Minibinder substitutions against a methylated-DNA--[protein]-cysteine S-methyltransferase

A loop tryptophan marks the binding site on this target, a methylated-DNA--[protein]-cysteine S-methyltransferase from Gammaproteobacteria. The binder is a helical miniprotein of 65 residues. Every structure and effect here is predicted, and none comes from measurement.

Target sequence: MPINITWVDHCEGSEVIESIQTPAVTVKVHLRGDVITQIDWVYAGNQESVTHGEGQLAEFWPGINKTINIKLLKQGTPFRNKVWEELLKIPFGKTLTYSGLAKNIGSAARAVGNACRDNPYPLIIPCHRVVAVNGMGGFNGHRHGAFMELKAKLLDYEANYTPCKTPH

Starting binder: MTELQRKQKEFQEIAKKIEDPKEFAKKRDEFFDKHNGDLLVFLLLIAEEGKFLKRIRKLRKKRNN

Predicted complex (target, then binder):
Amino acid sequence: MPINITWVDHCEGSEVIESIQTPAVTVKVHLRGDVITQIDWVYAGNQESVTHGEGQLAEFWPGINKTINIKLLKQGTPFRNKVWEELLKIPFGKTLTYSGLAKNIGSAARAVGNACRDNPYPLIIPCHRVVAVNGMGGFNGHRHGAFMELKAKLLDYEANYTPCKTPH
Amino acid sequence: MTELQRKQKEFQEIAKKIEDPKEFAKKRDEFFDKHNGDLLVFLLLIAEEGKFLKRIRKLRKKRNN
Repeated sequence: MPINITWVDHCEGSEVIESIQTPAVTVKVHLRGDVITQIDWVYAGNQESVTHGEGQLAEFWPGINKTINIKLLKQGTPFRNKVWEELLKIPFGKTLTYSGLAKNIGSAARAVGNACRDNPYPLIIPCHRVVAVNGMGGFNGHRHGAFMELKAKLLDYEANYTPCKTPH
Repeated sequence: MTELQRKQKEFQEIAKKIEDPKEFAKKRDEFFDKHNGDLLVFLLLIAEEGKFLKRIRKLRKKRNN
């Protein structure tokens, strides 16, 4: 599913927080006007998950030929933006290591990890697709607990996704 | 009521009697297009599809029992 990001340097208006409860997680989206300024995950564990073969959700959304249009506030250092641009290149169902991503941009794994931690748009910029060599690594600033469970579910969902098999 | 809540109620009304997953997907995609591929509408439709799948699973249980 392609994502078209329009980066804006400035936004105006009162902050609005929209909360959307999806099957896997509750997503809080912070906006000013039509510009998104932050996305937060709200995950407490024990959420229902979409599993292979259960859901038309898995069949229709990942295979849809439609573009999601998003306006995001540009708010990174040059280095952080470089890392986030590399994250956006990681395909659905694939991962990179922190060291692998660091090689791609001429940097170090620790610096990449810090930039992943500081990602203001984790739903859109797929920081969950970066893993340690010997495990999952961190997610959203955490190394254990509910957010690590969420990371594992997202990666498992993406790795096991099967496109719709129904004939046209 | 927020704009997103109005859109949610509008889609819920469109989809409330749909039982066929293909028809649901068609209405979902039409609604997404109507709103120019907006991320919040996308997230709302993911949430509504989750509710739809739960409803269909319950209907299939009743028919199999």

Each round makes substitutions in the parent sequence, meaning the best binder so far.

Round 1. The substitution p.Leu4Phe sits in binder helix 1, where leucine rests against target Glu18 and Ile20. The bottom line is improved predicted binding, and this becomes the parent sequence. Phe4 keeps both partners, while binder Thr2 gains a hydrogen bond to target Glu18 and binder Phe42 reaches target Phe60. A few contacts lapse elsewhere, but the broader ring may cover the strand better.

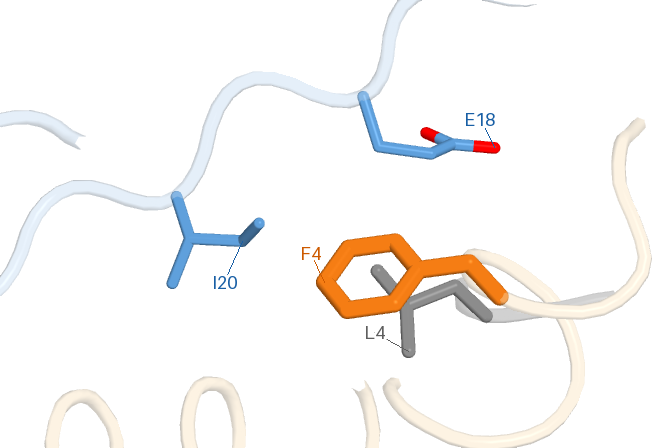
The p.Leu4Phe site, with the old side chain gray, the new one orange, and target Glu18 and Ile20 blue. Throughout, dashed lines are the polar contacts of just the one model drawn; the text counts only contacts that most of the models share.

Round 2. Here p.Asp33Ile replaces a helix 2 residue salt-bridged to target Lys66, and p.Glu49Gly removes a helix 3 carboxylate near target Glu59. Predicted binding is down against the parent sequence. Ile33 finds no steady partner, and Gly49 only grazes target Leu57. The lost salt bridge or glycine's weak helix preference could be responsible.

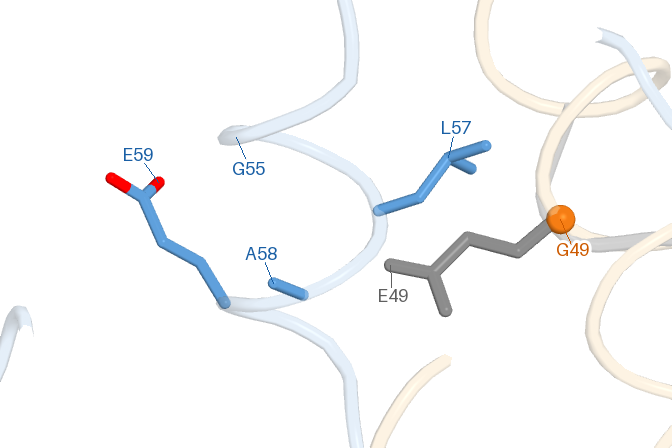
Binder p.Glu49Gly beside target Leu57 and Glu59.

Round 3. The pair p.Phe4His and p.Ile46Tyr alters the ring over target Glu18 and Ile20 and a helix 3 contact with target Thr22 and Phe60. This variant loses much of its predicted affinity. Both new residues keep the same partners, so the contacts do not explain the loss.

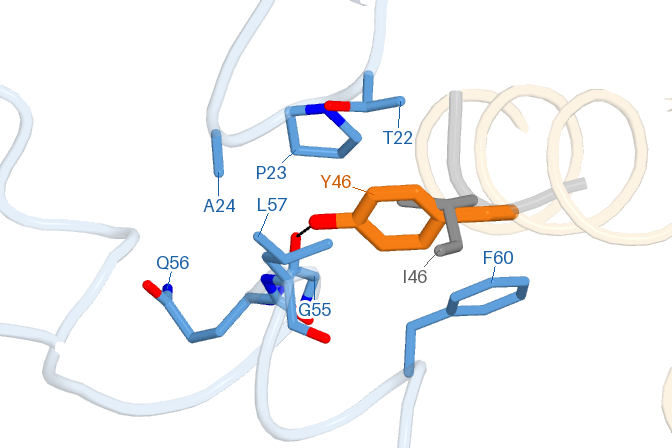
Binder p.Ile46Tyr with target Thr22, Pro23 and Phe60.

Round 4. In helix 3, p.Leu39Lys accompanies p.Ile46Thr. Leu39 lies against target Ile68, Ile70 and Ile124 and shares a backbone hydrogen bond with target Asn69; Ile46 meets target Thr22 and Phe60. Assuming the binder acquires both, the complex is expected to be far less stable. No reliable binding geometry emerges. Burying a charge among isoleucines is a plausible cause, though the threonine may contribute.

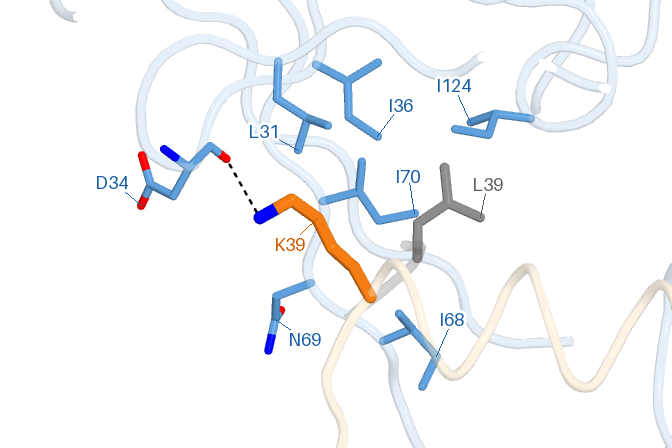
Binder p.Leu39Lys with target Ile68, Ile70 and Ile124.

Round 5. The substitution p.Phe4Ile changes the contact with target Glu18 and Ile20, while p.Asn36Asp changes a loop residue with a backbone hydrogen bond to target Asn69. With both in place, the binder is predicted to bind far more loosely. Asp36 keeps its bond, but the binder shifts, Ile4 loses target Ile20, and binder Leu39 loses its backbone bond. Either the missing ring or the added charge might drive the shift.

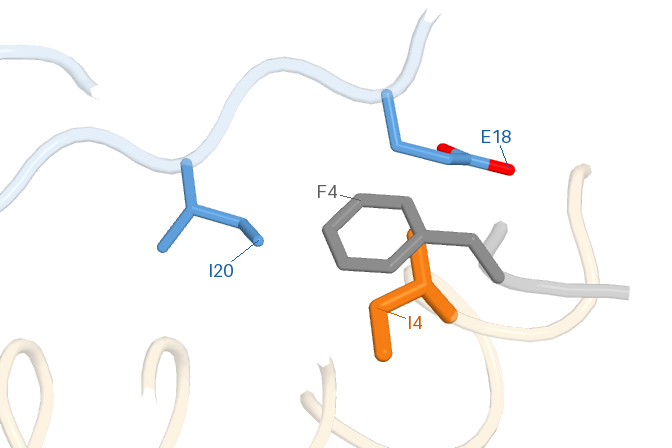
Binder p.Phe4Ile beside target Glu18 and Ile20.

Round 6. In helix 3, p.Leu40Phe replaces a leucine seated on target Val29 and Leu31. The bottom line is much poorer predicted binding. The binder cannot be placed with confidence, suggesting that a rigid ring fits badly against this part of the strand.

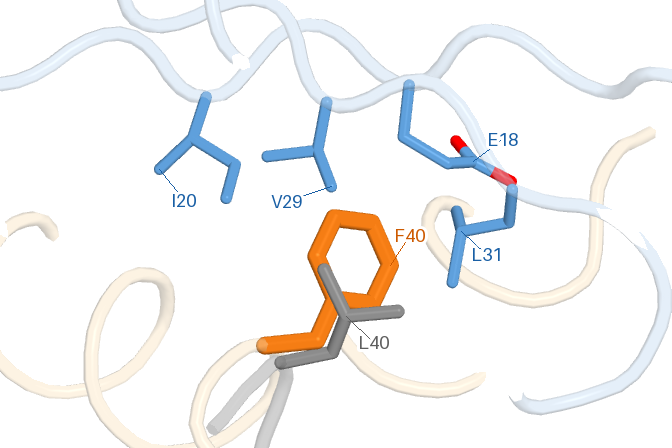
Binder p.Leu40Phe with target Glu18, Val29 and Leu31.

Round 7. Here p.Phe4Trp enlarges the ring over target Glu18 and Ile20, and p.Phe32Val shrinks a helix 2 residue lying on target Lys66 and Ile68. Computed binding is sharply down against the parent sequence. The complex has no dependable arrangement, so crowding at binder position 4 and a gap at 32 both remain possible.

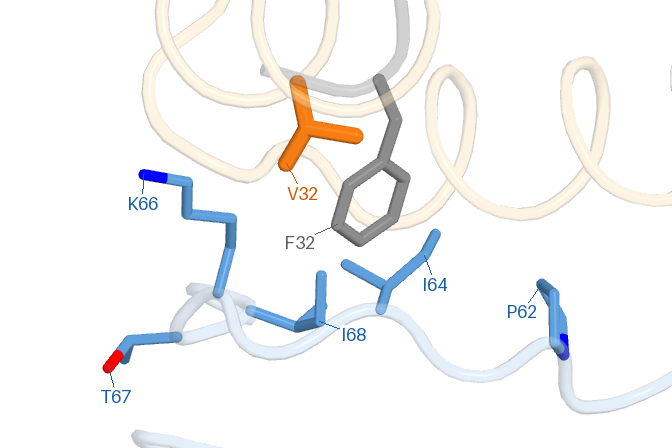
Binder p.Phe32Val with target Lys66, Thr67 and Ile68.

Round 8. The substitution p.Leu43Phe changes a helix 3 leucine touching target Ile20. The variant loses predicted affinity. Phe43 keeps that partner and adds target Val27, Val29 and Leu123, so contacts alone do not account for the result. The ring may be too bulky to settle without strain.

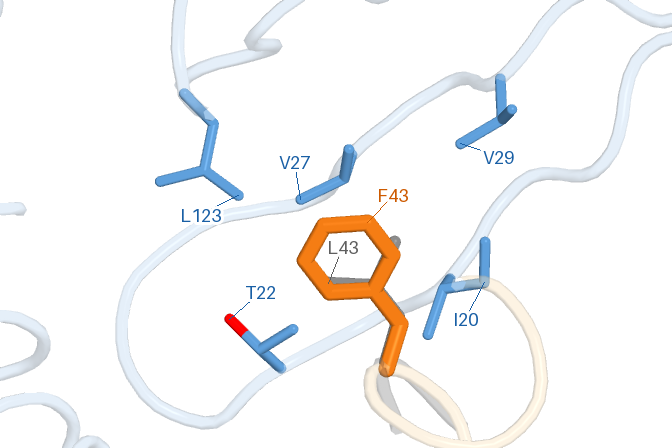
Binder p.Leu43Phe among target Ile20, Val27, Val29 and Leu123.

Round 9. With p.Glu49Arg, the helix 3 negative charge near target Glu59 turns positive. Should the binder acquire it, the modelled complex is less stable. Arg49 does form a salt bridge with target Glu59, but that may not repay the cost of ordering and desolvating a long side chain.

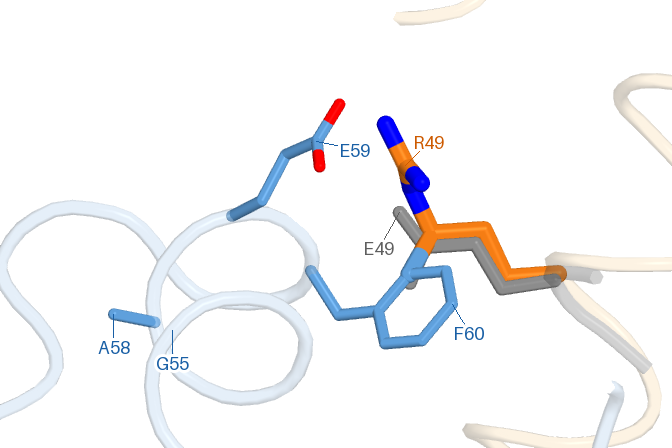
Binder p.Glu49Arg beside target Glu59 and Phe60.

Round 10. The helix 3 pair p.Glu49Leu and p.Arg57Leu removes the charge near target Glu59 and a faint contact with target His52. Once both are made, the binder is predicted to bind about as before, and the parent sequence stays. Binder Leu49 brushes target Trp61, and binder Leu57 has no lasting partner. Packing gains and losses elsewhere may cancel.

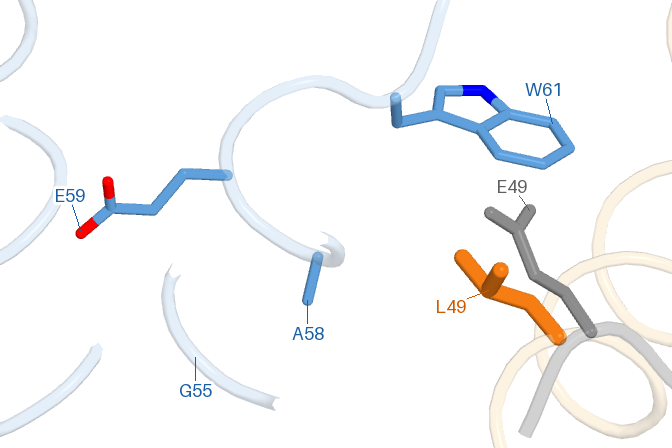
Binder p.Glu49Leu beside target Glu59 and Trp61.

Round 11. The substitutions p.Phe32His and p.Leu40Lys put polar groups where phenylalanine meets target Lys66 and Ile68 and leucine meets target Val29 and Leu31. This variant suffers a large loss of computed affinity. Its placement is uncertain, probably because one or both residues suit these nonpolar contacts poorly.

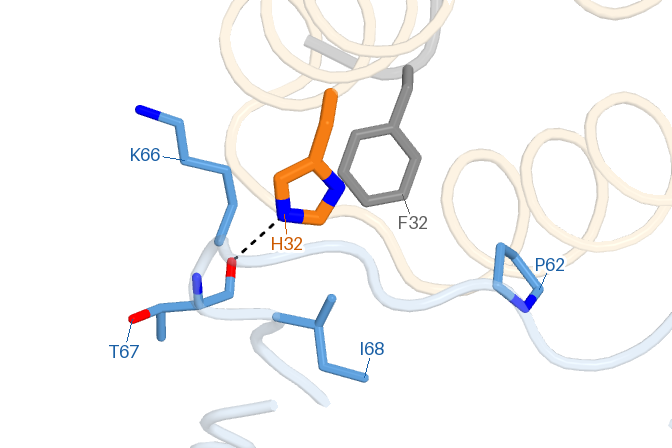
Binder p.Phe32His with target Lys66 and Ile68.

Round 12. Now p.Ile46Tyr comes alone, replacing the isoleucine against target Thr22 and Phe60. Predicted binding is essentially flat, and the parent sequence is retained. Tyr46 keeps both partners and adds target Pro23. This tolerance points to p.Phe4His as the main liability in round 3, perhaps because a polar ring covers target Ile20 less favorably.

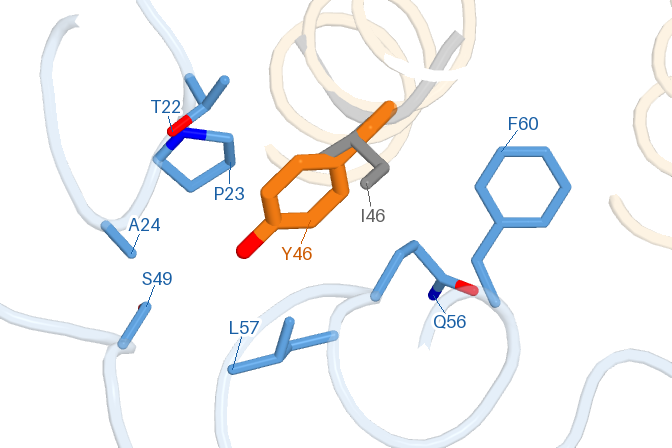
Binder p.Ile46Tyr beside target Thr22, Pro23 and Phe60.

Round 13. Here p.Phe32Leu removes the ring on target Lys66 and Ile68, and p.Leu44Val shortens a helix 3 residue that skims target Ile20. The variant loses predicted affinity heavily. No trustworthy structure results. Position 32 is the likelier cause, given its fuller contact, but valine could also weaken the helix.

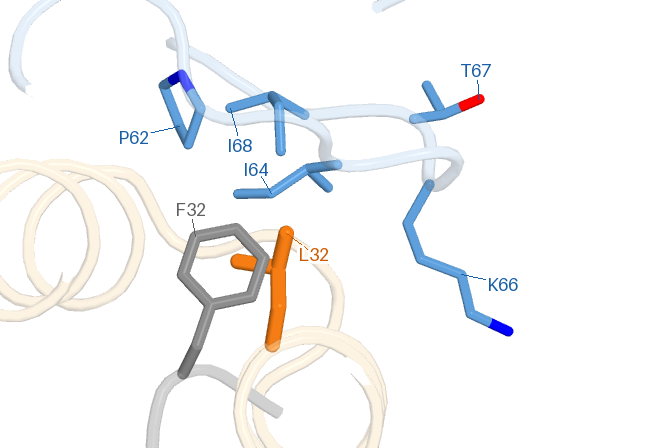
Binder p.Phe32Leu with target Ile64, Lys66 and Ile68.

Round 14. The substitutions p.Leu39Tyr and p.Leu40Met change neighboring leucines, the first on target Ile68, Ile70 and Ile124, the second on target Val29 and Leu31. Assuming the binder takes both, the complex is predicted to be more stable, and this becomes the parent sequence. Tyr39 keeps the old contacts, including the backbone bond, and extends to target Ile36 and Ile39. Met40 keeps its partners and adds target Glu18. The ring may fill spare room while flexible methionine adapts where phenylalanine could not, but their contributions are not separated.

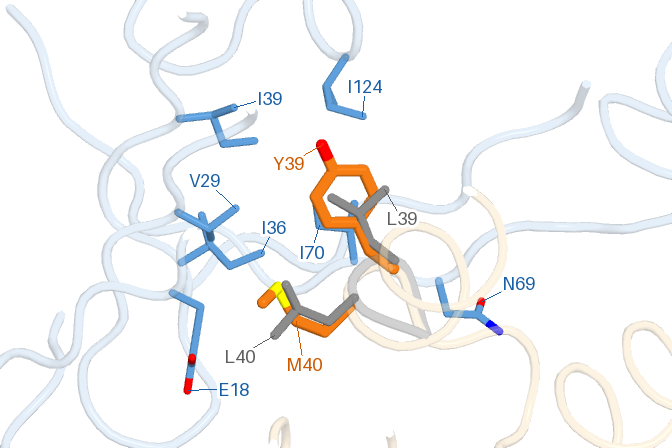
Binder p.Leu39Tyr and p.Leu40Met with target Glu18, Val29, Ile36, Ile39 and Ile70.

Round 15. In helix 2, p.Asp29Tyr joins p.Phe32Val. Both old residues lean on target Lys66, and Phe32 also covers target Ile68. With the pair installed, the binder is expected to bind much more loosely. Tyr29 touches target Ile64 and Lys66, while Val32 scarcely reaches its former partners. Lost ring packing would fit every substitution tried at binder position 32, although none isolates it.

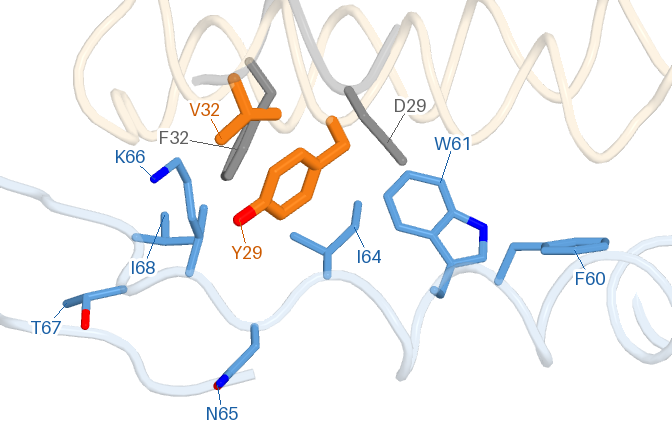
Binder p.Asp29Tyr and p.Phe32Val with target Ile64, Lys66 and Ile68.

Round 16. The substitution p.Glu49Asp shortens an acidic residue that now lightly touches target Gln56. The bottom line is predicted binding essentially unaffected, so the parent sequence stands. Asp49 meets target Leu57 and Trp61, and binder Lys22 and Ala25 reach target Phe60. These added contacts appear to be worth little.

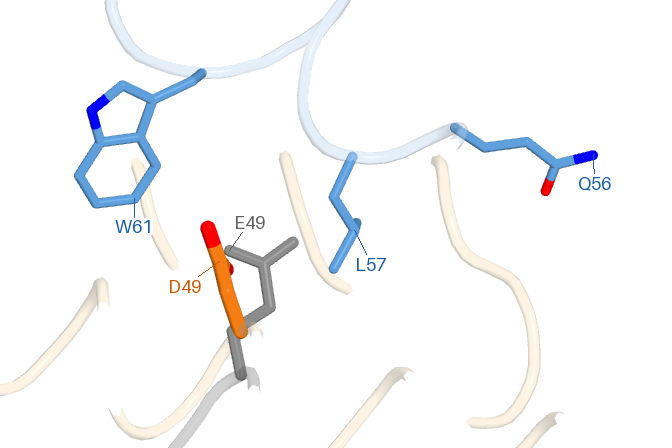
Binder p.Glu49Asp with target Gln56, Leu57 and Trp61.

Round 17. In helix 3, p.Phe42Ile replaces a ring nestled against target Met1, Trp61 and Ile68. Predicted binding is far down against the parent sequence. Ile42 loses target Met1, and binder Tyr39 loses target Ile39. The shorter, branched side chain probably cannot span this patch.

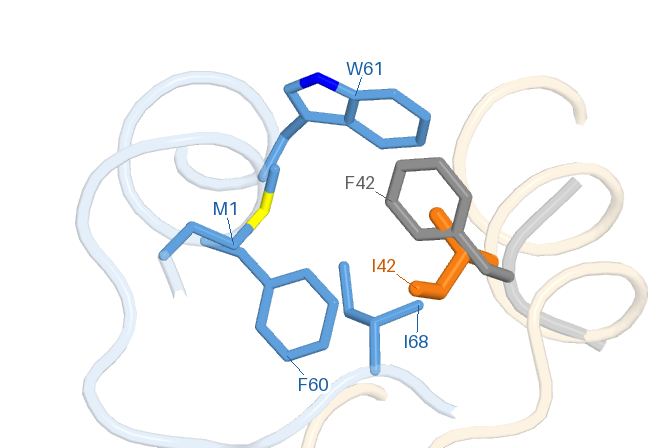
Binder p.Phe42Ile with target Met1, Trp61 and Ile68.

The best design comes from round 14 and carries p.Leu4Phe, p.Leu39Tyr and p.Leu40Met. Its predicted binding is far better than that of the starting binder, and its interface is modelled with confidence.

Final binder: MTEFQRKQKEFQEIAKKIEDPKEFAKKRDEFFDKHNGDYMVFLLLIAEEGKFLKRIRKLRKKRNN

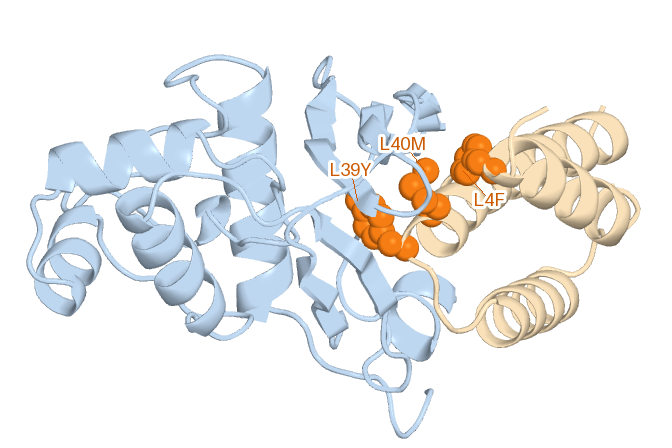
The final complex, with the target pale blue, the binder pale orange, and side chains that differ from the start as orange spheres.

The predictions favor a closely fitted, largely nonpolar binder face. In helix 3, that means tyrosine at 39 among the target's isoleucines, paired with flexible methionine at 40, then phenylalanine at 42 against target Trp61 and leucine at 43. The flanks favor phenylalanine at binder position 4, over target Ile20, and probably at 32, over target Lys66 and Ile68. The best model also retains backbone hydrogen bonds to target Asn69 and a salt bridge from binder Asp33 to target Lys66.

Binder position 46 tolerates tyrosine and 49 tolerates aspartate, without predicted gain. The predictions argue against phenylalanine at 40 or 43, isoleucine at 42 and arginine at 49. On evidence from paired substitutions, they also discourage histidine at 4, lysine at 39 or 40, and smaller residues at 32. They favor side chains matched in shape and polarity over those that simply touch more of the target.